Engineer: The target is uridine kinase from Bacillales.

Target sequence: MIRQTDQSYIIGIDGGGGSGKTTYARTLQRQLQGSILFELDDFIHMEKIRYNDNYEEWYCYYYLQWRYDYLVEKILQPLKNGLDINETIEIYDKATDSYTLRKFAVPAGTTVIVEGVFLQRPELRSYFDKVIYLDVDKKTRLKRALDRDTYIGSSEEIVSKYENRYFPAEDRYIEQCNPLLFADVIKK

Starting minibinder sequence: GLRLSPRARAAALDEAKAAVAAAAGDDPDEPLSDEELRELVQGNGPLIADADFYRAFSRFLAEVSREAGDPDAVPSPRSLASFLESFQQQQEQQ

Co-folded model of the target and the binder:
Amino acid sequence: MIRQTDQSYIIGIDGGGGSGKTTYARTLQRQLQGSILFELDDFIHMEKIRYNDNYEEWYCYYYLQWRYDYLVEKILQPLKNGLDINETIEIYDKATDSYTLRKFAVPAGTTVIVEGVFLQRPELRSYFDKVIYLDVDKKTRLKRALDRDTYIGSSEEIVSKYENRYFPAEDRYIEQCNPLLFADVIKK
Amino acid sequence: GLRLSPRARAAALDEAKAAVAAAAGDDPDEPLSDEELRELVQGNGPLIADADFYRAFSRFLAEVSREAGDPDAVPSPRSLASFLESFQQQQEQQ
């Protein structure tokens, strides 16, 4: 049962990689005192799952990258059911490809911000009261990635990963979920 | 996913049907404009918050795009009204 007066208000900050989602979300959090920010990249699957040689790179990124069921079970569903969260959550650590434990205490009724890619997928959309979509073109985002994603490798390796993994997954997202149509606010 | 109560869903569907009828001009087979579709979507926030409706509607829109061979294709008022009626009938059978 969902009690409207006890429900948390959940804001999604959606956009492709390199769109400035993290900066935007952190700025919003500072403006909304008492709010809690969840970053989708804390909910990534380990490499063995999200890099699966039986599937194309974009498929792995779109379908296998994030623990959506875990995010829903531990965070989104309880918040929309008017429950306090007092949980120990497995947070992904990219440096070690492992999980670390972090305690979260989120009172019922807290404003919550979630930032990440593909937030308007059917598994998640209903939990967001408001979605803000950062609509930055692919060329601009790739240029930013060449400066910021050097952990991937050379410039050629970065371009290859964007062209084979990230951009085709984004094309699938746009086709299936129409994020520009359904977002409450579009930022350029 | 979250679901509206049956009463709230029925009320929201009635509002959506009326909004689609109001958006239809003399030719209900003529596609809506991008702006008209977005206004309908933004005016029906309760339905978008219903996970079953959102998934069904997203599939409907993807099918419109695929059948037209155009990712920017927009449904006509008639096709949208038919979708809403079909969705409502499916829910009443549960």
């Amino acid at each position: 049962m969902i009690r409207q007066t006890d429900q948390s208000y959940i804001i999604g900050i959606d956009g492709g990689g390199g769109s400035g989602k993290t900066t935007y979300a952190r700025t919003l959090q500072r403006q909304l005192q008492g709010s809690i920010l969840f970053e989708l990249d804390d909910f990534i699957h380990m490499e063995k799952i999200r890099y699966n040689d039986n599937y194309e790179e974009w498929y792995c990124y779109y379908y296998l990258q994030w623990r959506y069921d875990y995010l829903v079970e531990k965070i989104l569903q309880p918040l929309k059911n008017g429950l306090d969260i007092n949980e120990t959550i497995e947070i992904y650590d990219k440096a070690t490809d492992s999980y670390t434990l972090r305690k979260f205490a989120v009172p019922a009724g807290t404003t919550v911000i979630v930032e990440g890619v593909f937030l308007q997928r059917p598994e998640l959309r209903s939990y967001f009261d408001k979605v803000i979509y950062l609509d930055v073109d692919k060329k601009t985002r790739l240029k930013r990635a060449l400066d910021r994603d050097t952990y991937i490798g050379s410039s050629e390796e970065i371009v290859s990963k964007y062209e084979n993994r990230y951009f085709p997954a984004e094309d699938r997202y746009i086709e299936q979920c129409n994020p520009l149509l359904f977002a409450d606010v579009i930022k350029k | 996913g979250l679901r509206l109560s049956p009463r709230a869903r029925a009320a929201a569907l009635d509002e959506a049907k009326a909004a689609v009828a109001a958006a239809a001009g003399d030719d209900p087979d003529e596609p809506l404009s991008d702006e008209e579709l977005r206004e309908l979507v933004q005016g029906n926030g309760p339905l978008i918050a219903d996970a079953d409706f959102y998934r069904a509607f997203s599939r409907f829109l993807a099918e419109v795009s695929r059948e037209a061979g155009d990712p920017d294709a927009v449904p006509s008022p008639r096709s949208l009204a038919s979708f809403l009626e079909s969705f409502q009938q499916q829910q009443e059978q549960q």

Analyst: All structures and binding outcomes here are computed predictions, not laboratory measurements.

Engineer: In the first trial, does A51→I disrupt the binder's association with the target?

Analyst: Yes, predicted association suffers. In binder helix 4, A51 only grazes target S126, and isoleucine merely brushes target P122. Binder R38 gains a hydrogen bond to the backbone of target D184, so the contacts don't explain the decline. The starting design remains the parent, the best so far.

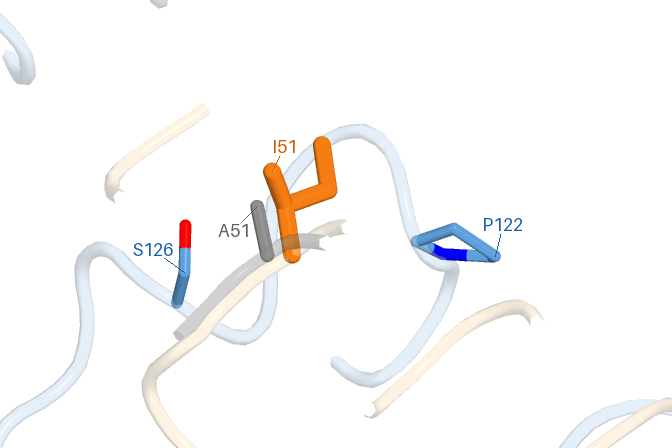
A51→I near target P122 and S126, with the old side chain gray, the new one orange and target residues blue. Only one of the repeated predictions is pictured each time, with dashes for its possible hydrogen bonds; the discussion ignores those that don't recur across predictions.

Engineer: How does S65→R alter the way the binder recognises the target?

Analyst: Predicted recognition improves. Serine in helix 4 has no lasting target contact, while arginine hydrogen-bonds to target N178 and the backbone of target E175. Its length and hydrogen-bond donors probably bridge a gap that serine cannot. This variant becomes the parent.

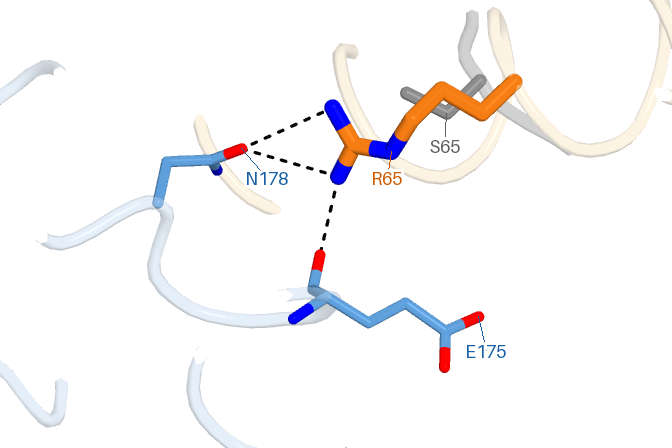
S65→R with target E175 and N178.

Engineer: Does L61→F weaken or strengthen the association?

Analyst: It is predicted to weaken it greatly. Leucine in helix 4 rests against target F182, whereas phenylalanine meets target N178 and L181. Binder Q42 and R65 also lose their respective hydrogen bonds to the target backbone at L181 and E175, suggesting that the ring unsettles the surrounding fit.

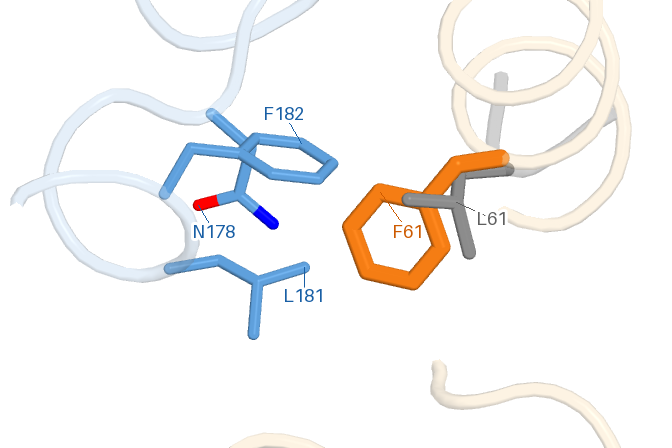
L61→F with target N178, L181 and F182.

Engineer: With L2→V, would the binder hold the target more firmly?

Analyst: No, the predicted hold is about the same, so the parent stays. In this loop, valine gives up leucine's contact with target K80 but still lies against target S126 and Y127. Its backbone hydrogen bond to S126 survives too, so reaching K80 appears dispensable.

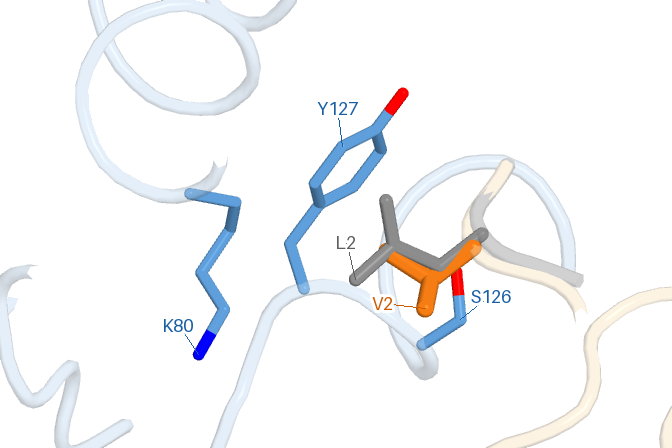
L2→V with target K80, S126 and Y127.

Engineer: Does R65→W disrupt the association?

Analyst: Yes, severely, according to the prediction. Tryptophan leans on target E175 but lacks arginine's hydrogen bonds to that residue's backbone and to target N178. Binder Q42 also loses its bond to the backbone of target L181. Flexible polar reach seems to matter here more than size alone.

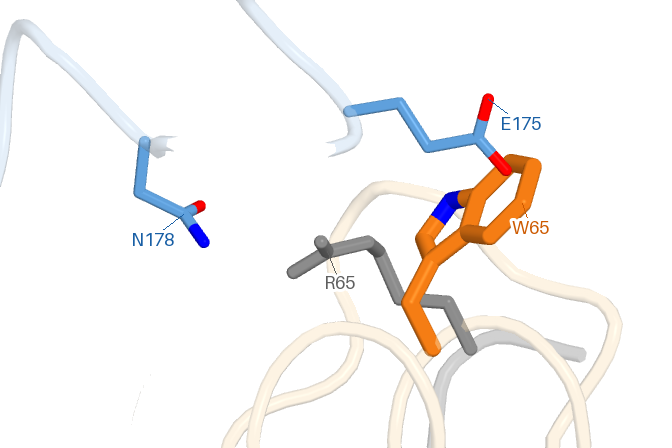
R65→W with target E175 and N178.

Engineer: What does Y54→F do to recognition?

Analyst: Modelled recognition becomes far worse. Either ring, projecting from helix 4, contacts target P122, R125 and F182. Phenylalanine also touches target Q120, but lacks the hydroxyl to hydrogen-bond to its backbone as tyrosine does, and binder L61 loses contact with target F182. That bond plausibly helps position the helix.

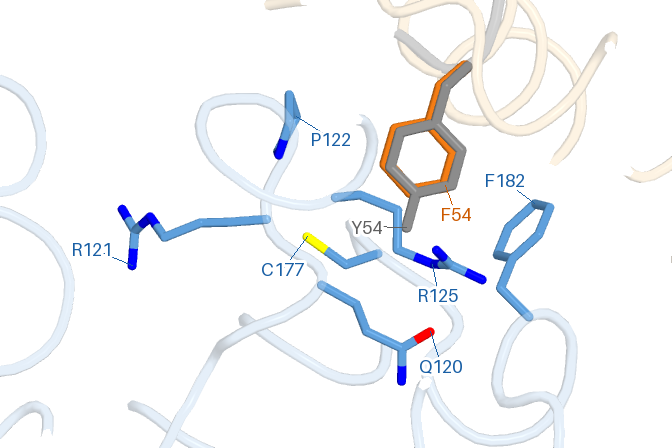
Y54→F with target residues including Q120, P122, R125 and F182.

Engineer: Is the association weaker or stronger with L37→W?

Analyst: Much weaker, as computed. Leucine in helix 2 sits against target L181. The tryptophan variant cannot be placed reliably, so its contacts are unknown, though the large ring may be too bulky for the space.

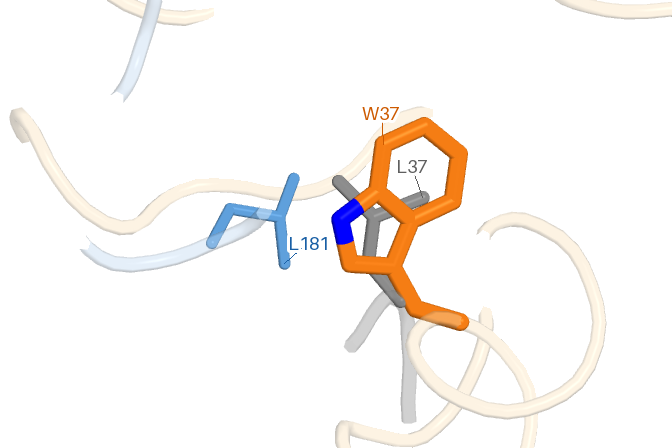
L37→W with target L181.

Engineer: Would I48→Q give the binder a firmer hold?

Analyst: No, a far looser one is expected. Isoleucine in helix 3 presses against target F182, and with glutamine there is no trustworthy bound arrangement to inspect. A polar amide is probably a poor substitute for hydrocarbon beside that aromatic ring.

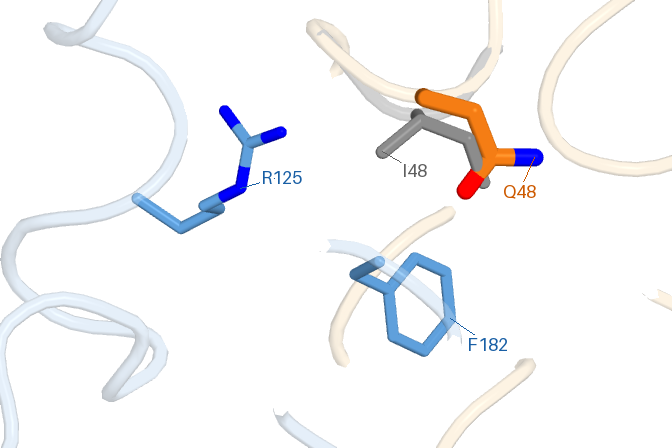
I48→Q with target R125 and F182.

Engineer: Does the mutation Q42→M disrupt the association?

Analyst: Yes, predicted association falls sharply. Glutamine in helix 2 hydrogen-bonds to the target backbone at L181 and A183. Methionine has no side-chain donor and instead lies against target F182 and D184. Binder Y54 gains packing with target Q120 and a bond to the backbone of target C177, but binder L61 leaves target F182 and binder R65 loses its bond to target E175. The new contacts apparently cannot replace the amide's anchoring.

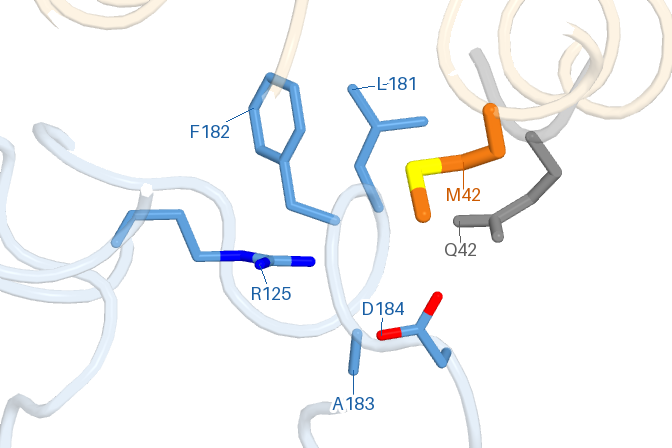
Q42→M with target R125, L181, F182, A183 and D184.

Engineer: How does L2→M affect recognition?

Analyst: Predicted recognition is essentially unchanged. Like leucine, methionine touches target K80, S126 and Y127 and keeps the backbone hydrogen bond to S126. Together with valine, it suggests that this position accepts various hydrophobic shapes. The parent keeps leucine.

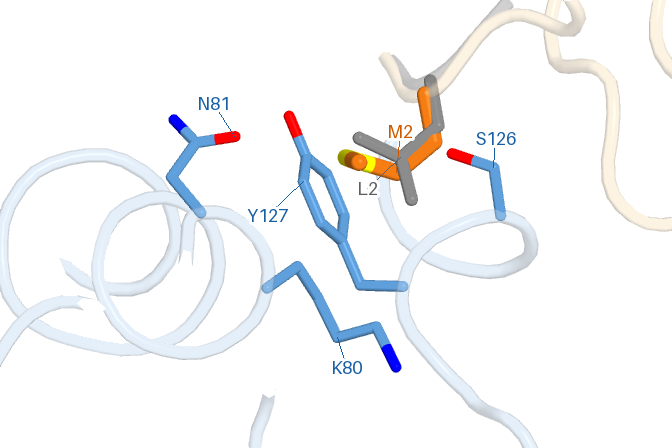
L2→M with target K80, N81, S126 and Y127.

Engineer: Does R38→L strengthen the association or weaken it?

Analyst: It weakens it drastically in the prediction. From helix 2, arginine hydrogen-bonds to the target backbone at L180, L181 and A183. The variant's placement is uncertain, but a leucine side chain cannot donate to backbone carbonyls, which likely accounts for the loss.

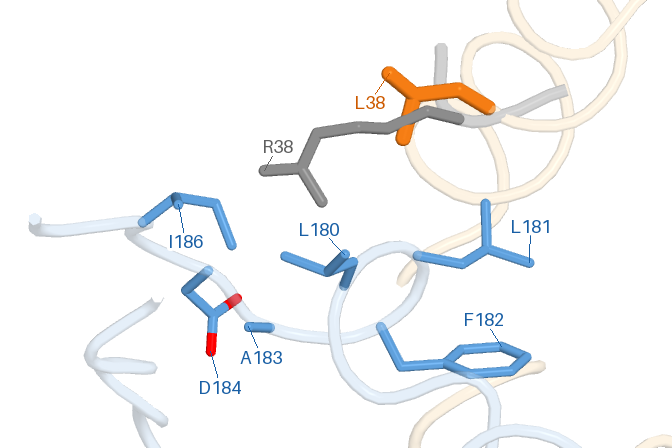
R38→L with target residues including L180, L181 and A183.

Engineer: If the binder carried L37→M, would it hold on more firmly?

Analyst: No, less firmly, as modelled, though the loss is smaller than with tryptophan. Methionine contacts target L181 just as leucine does, so the contacts leave the difference unexplained. Leucine's compact, branched shape may fit better than either replacement.

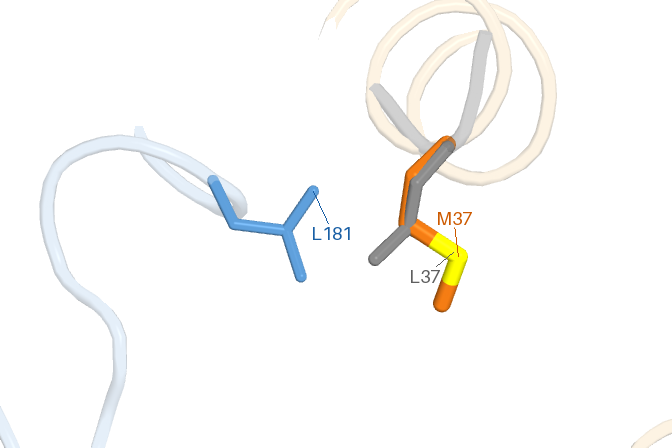
L37→M with target L181.

Engineer: Is the association disrupted by L61→Y?

Analyst: Yes, it is predicted to weaken. Tyrosine trades leucine's contact with target F182 for target N178 and L181. It hydrogen-bonds to N178, while binder R65 loses its own bond there and binder I48 gains contact with target R125. The hydroxyl may soften the penalty relative to phenylalanine, but neither ring preserves the packing against F182.

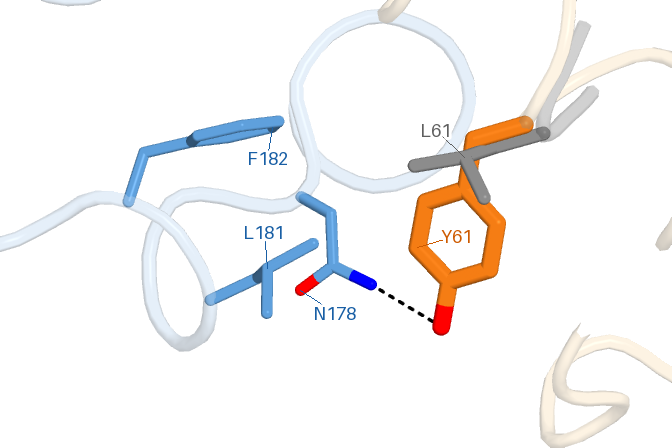
L61→Y with target N178, L181 and F182.

Engineer: How does recognition respond to D34→F?

Analyst: It improves in the prediction. Aspartate in helix 2 makes no consistent target contact, whereas phenylalanine settles against target L180 and L181. Covering these leucines probably extends the hydrophobic interface. This variant, which also carries S65→R, becomes the parent.

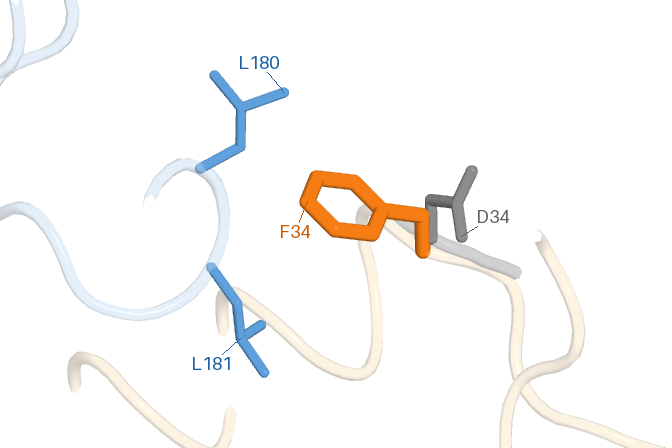
D34→F with target L180 and L181.

Engineer: Does the F57→D variant associate more weakly or more strongly?

Analyst: Far more weakly, by prediction. Phenylalanine in helix 4 meets target F182, while the aspartate variant has no dependable bound structure. Removing an aromatic partner and putting a charge beside a nonpolar surface are both likely to be costly.

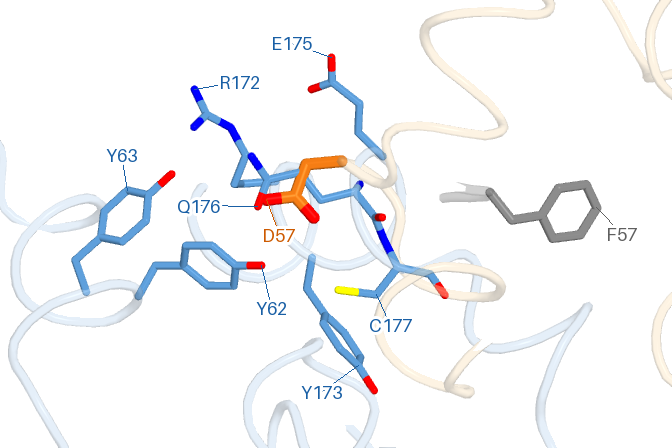
F57→D laid onto the parent's pose, with target residues including Y62, Y63, R172, Y173 and Q176.

Engineer: Would the binder grip more firmly with R55→V?

Analyst: No, the expected grip is about as firm as before. Arginine and valine both touch target P122 from helix 4, so the long, positively charged side chain seems unnecessary. The parent is unchanged.

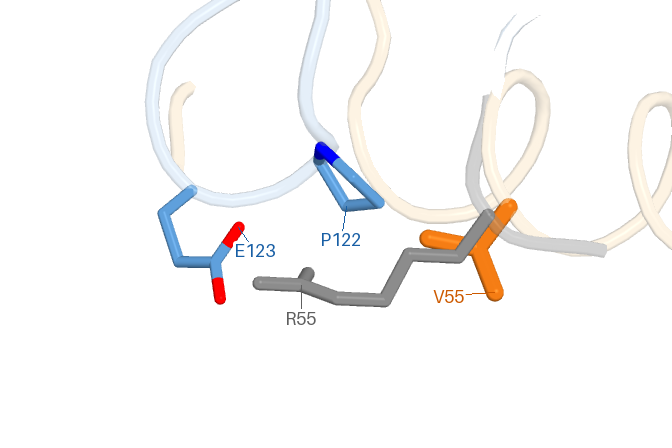
R55→V with target P122 and E123.

Engineer: Does R55→E disrupt the association?

Analyst: No, computed association is largely unaffected. Glutamate keeps the contact with target P122 despite reversing the charge. This suggests that the position supplies simple packing, with little role for charge. The parent retains arginine.

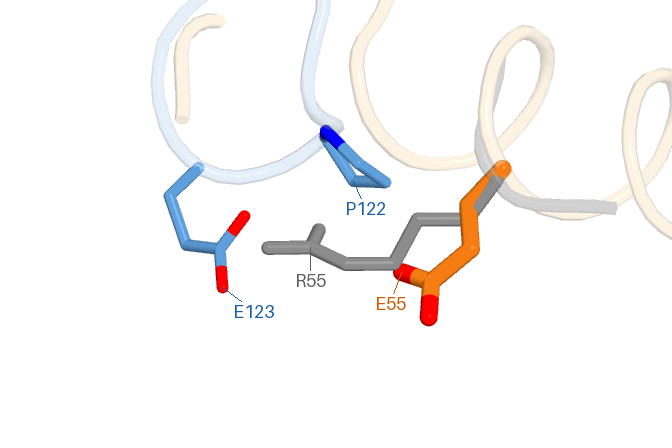
R55→E with target P122 and E123.

Engineer: How does V41→L change recognition?

Analyst: Predicted recognition worsens greatly. Both residues contact target L181 and F182 from helix 2. With leucine, binder R38 gains contact with target I186, but binder L61 leaves target F182, and binder Q42 and R65 lose their bonds to the target backbone at L181 and E175, respectively. The extra bulk may wedge a closely fitted interface out of position.

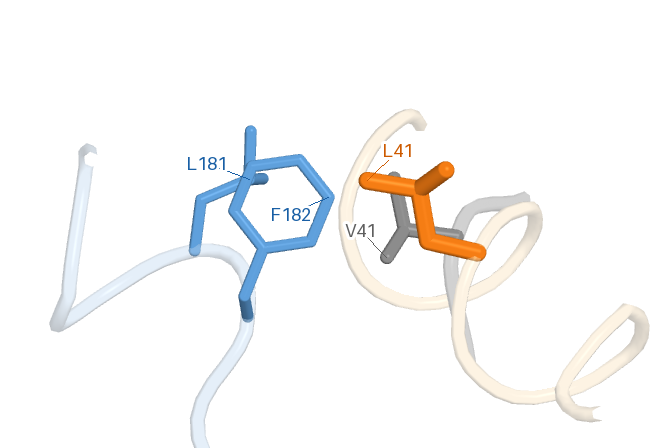
V41→L with target L181 and F182.

Engineer: Which design is best overall?

Analyst: The one carrying D34→F/S65→R. It is predicted to bind far better than the starting design, and its interface is modelled with confidence.

Final sequence: GLRLSPRARAAALDEAKAAVAAAAGDDPDEPLSFEELRELVQGNGPLIADADFYRAFSRFLAEVRREAGDPDAVPSPRSLASFLESFQQQQEQQ

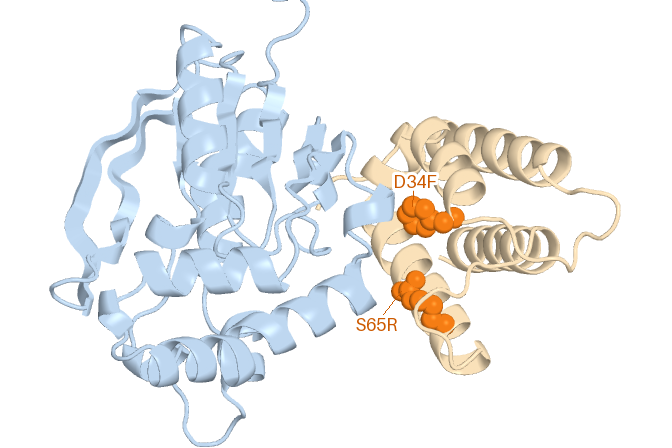
The final complex, with the target pale blue, the binder pale orange and the D34→F/S65→R side chains as orange spheres.

Engineer: What does this target want from a binder?

Analyst: The predictions favor a closely fitted hydrophobic surface around target L181 and F182. Binder L37, V41, I48 and L61 supply branched aliphatic side chains, F57 adds an aromatic ring, and F34 extends the coverage to target L180.

Around that patch, they favor hydrogen-bond donors that reach the target backbone: binder R38 to target L180, L181 and A183, binder Q42 to target L181 and A183, and binder Y54 to target Q120. Binder R65 does the same at target E175 and also bonds to target N178.

Binder position 2 tolerates the hydrophobic alternatives tried, and position 55 accepts either charge or none. The predictions argue against replacing the donors with nonpolar groups, putting polar or charged residues at binder positions 48 and 57, or using longer or bulkier side chains at 37, 41 and 61.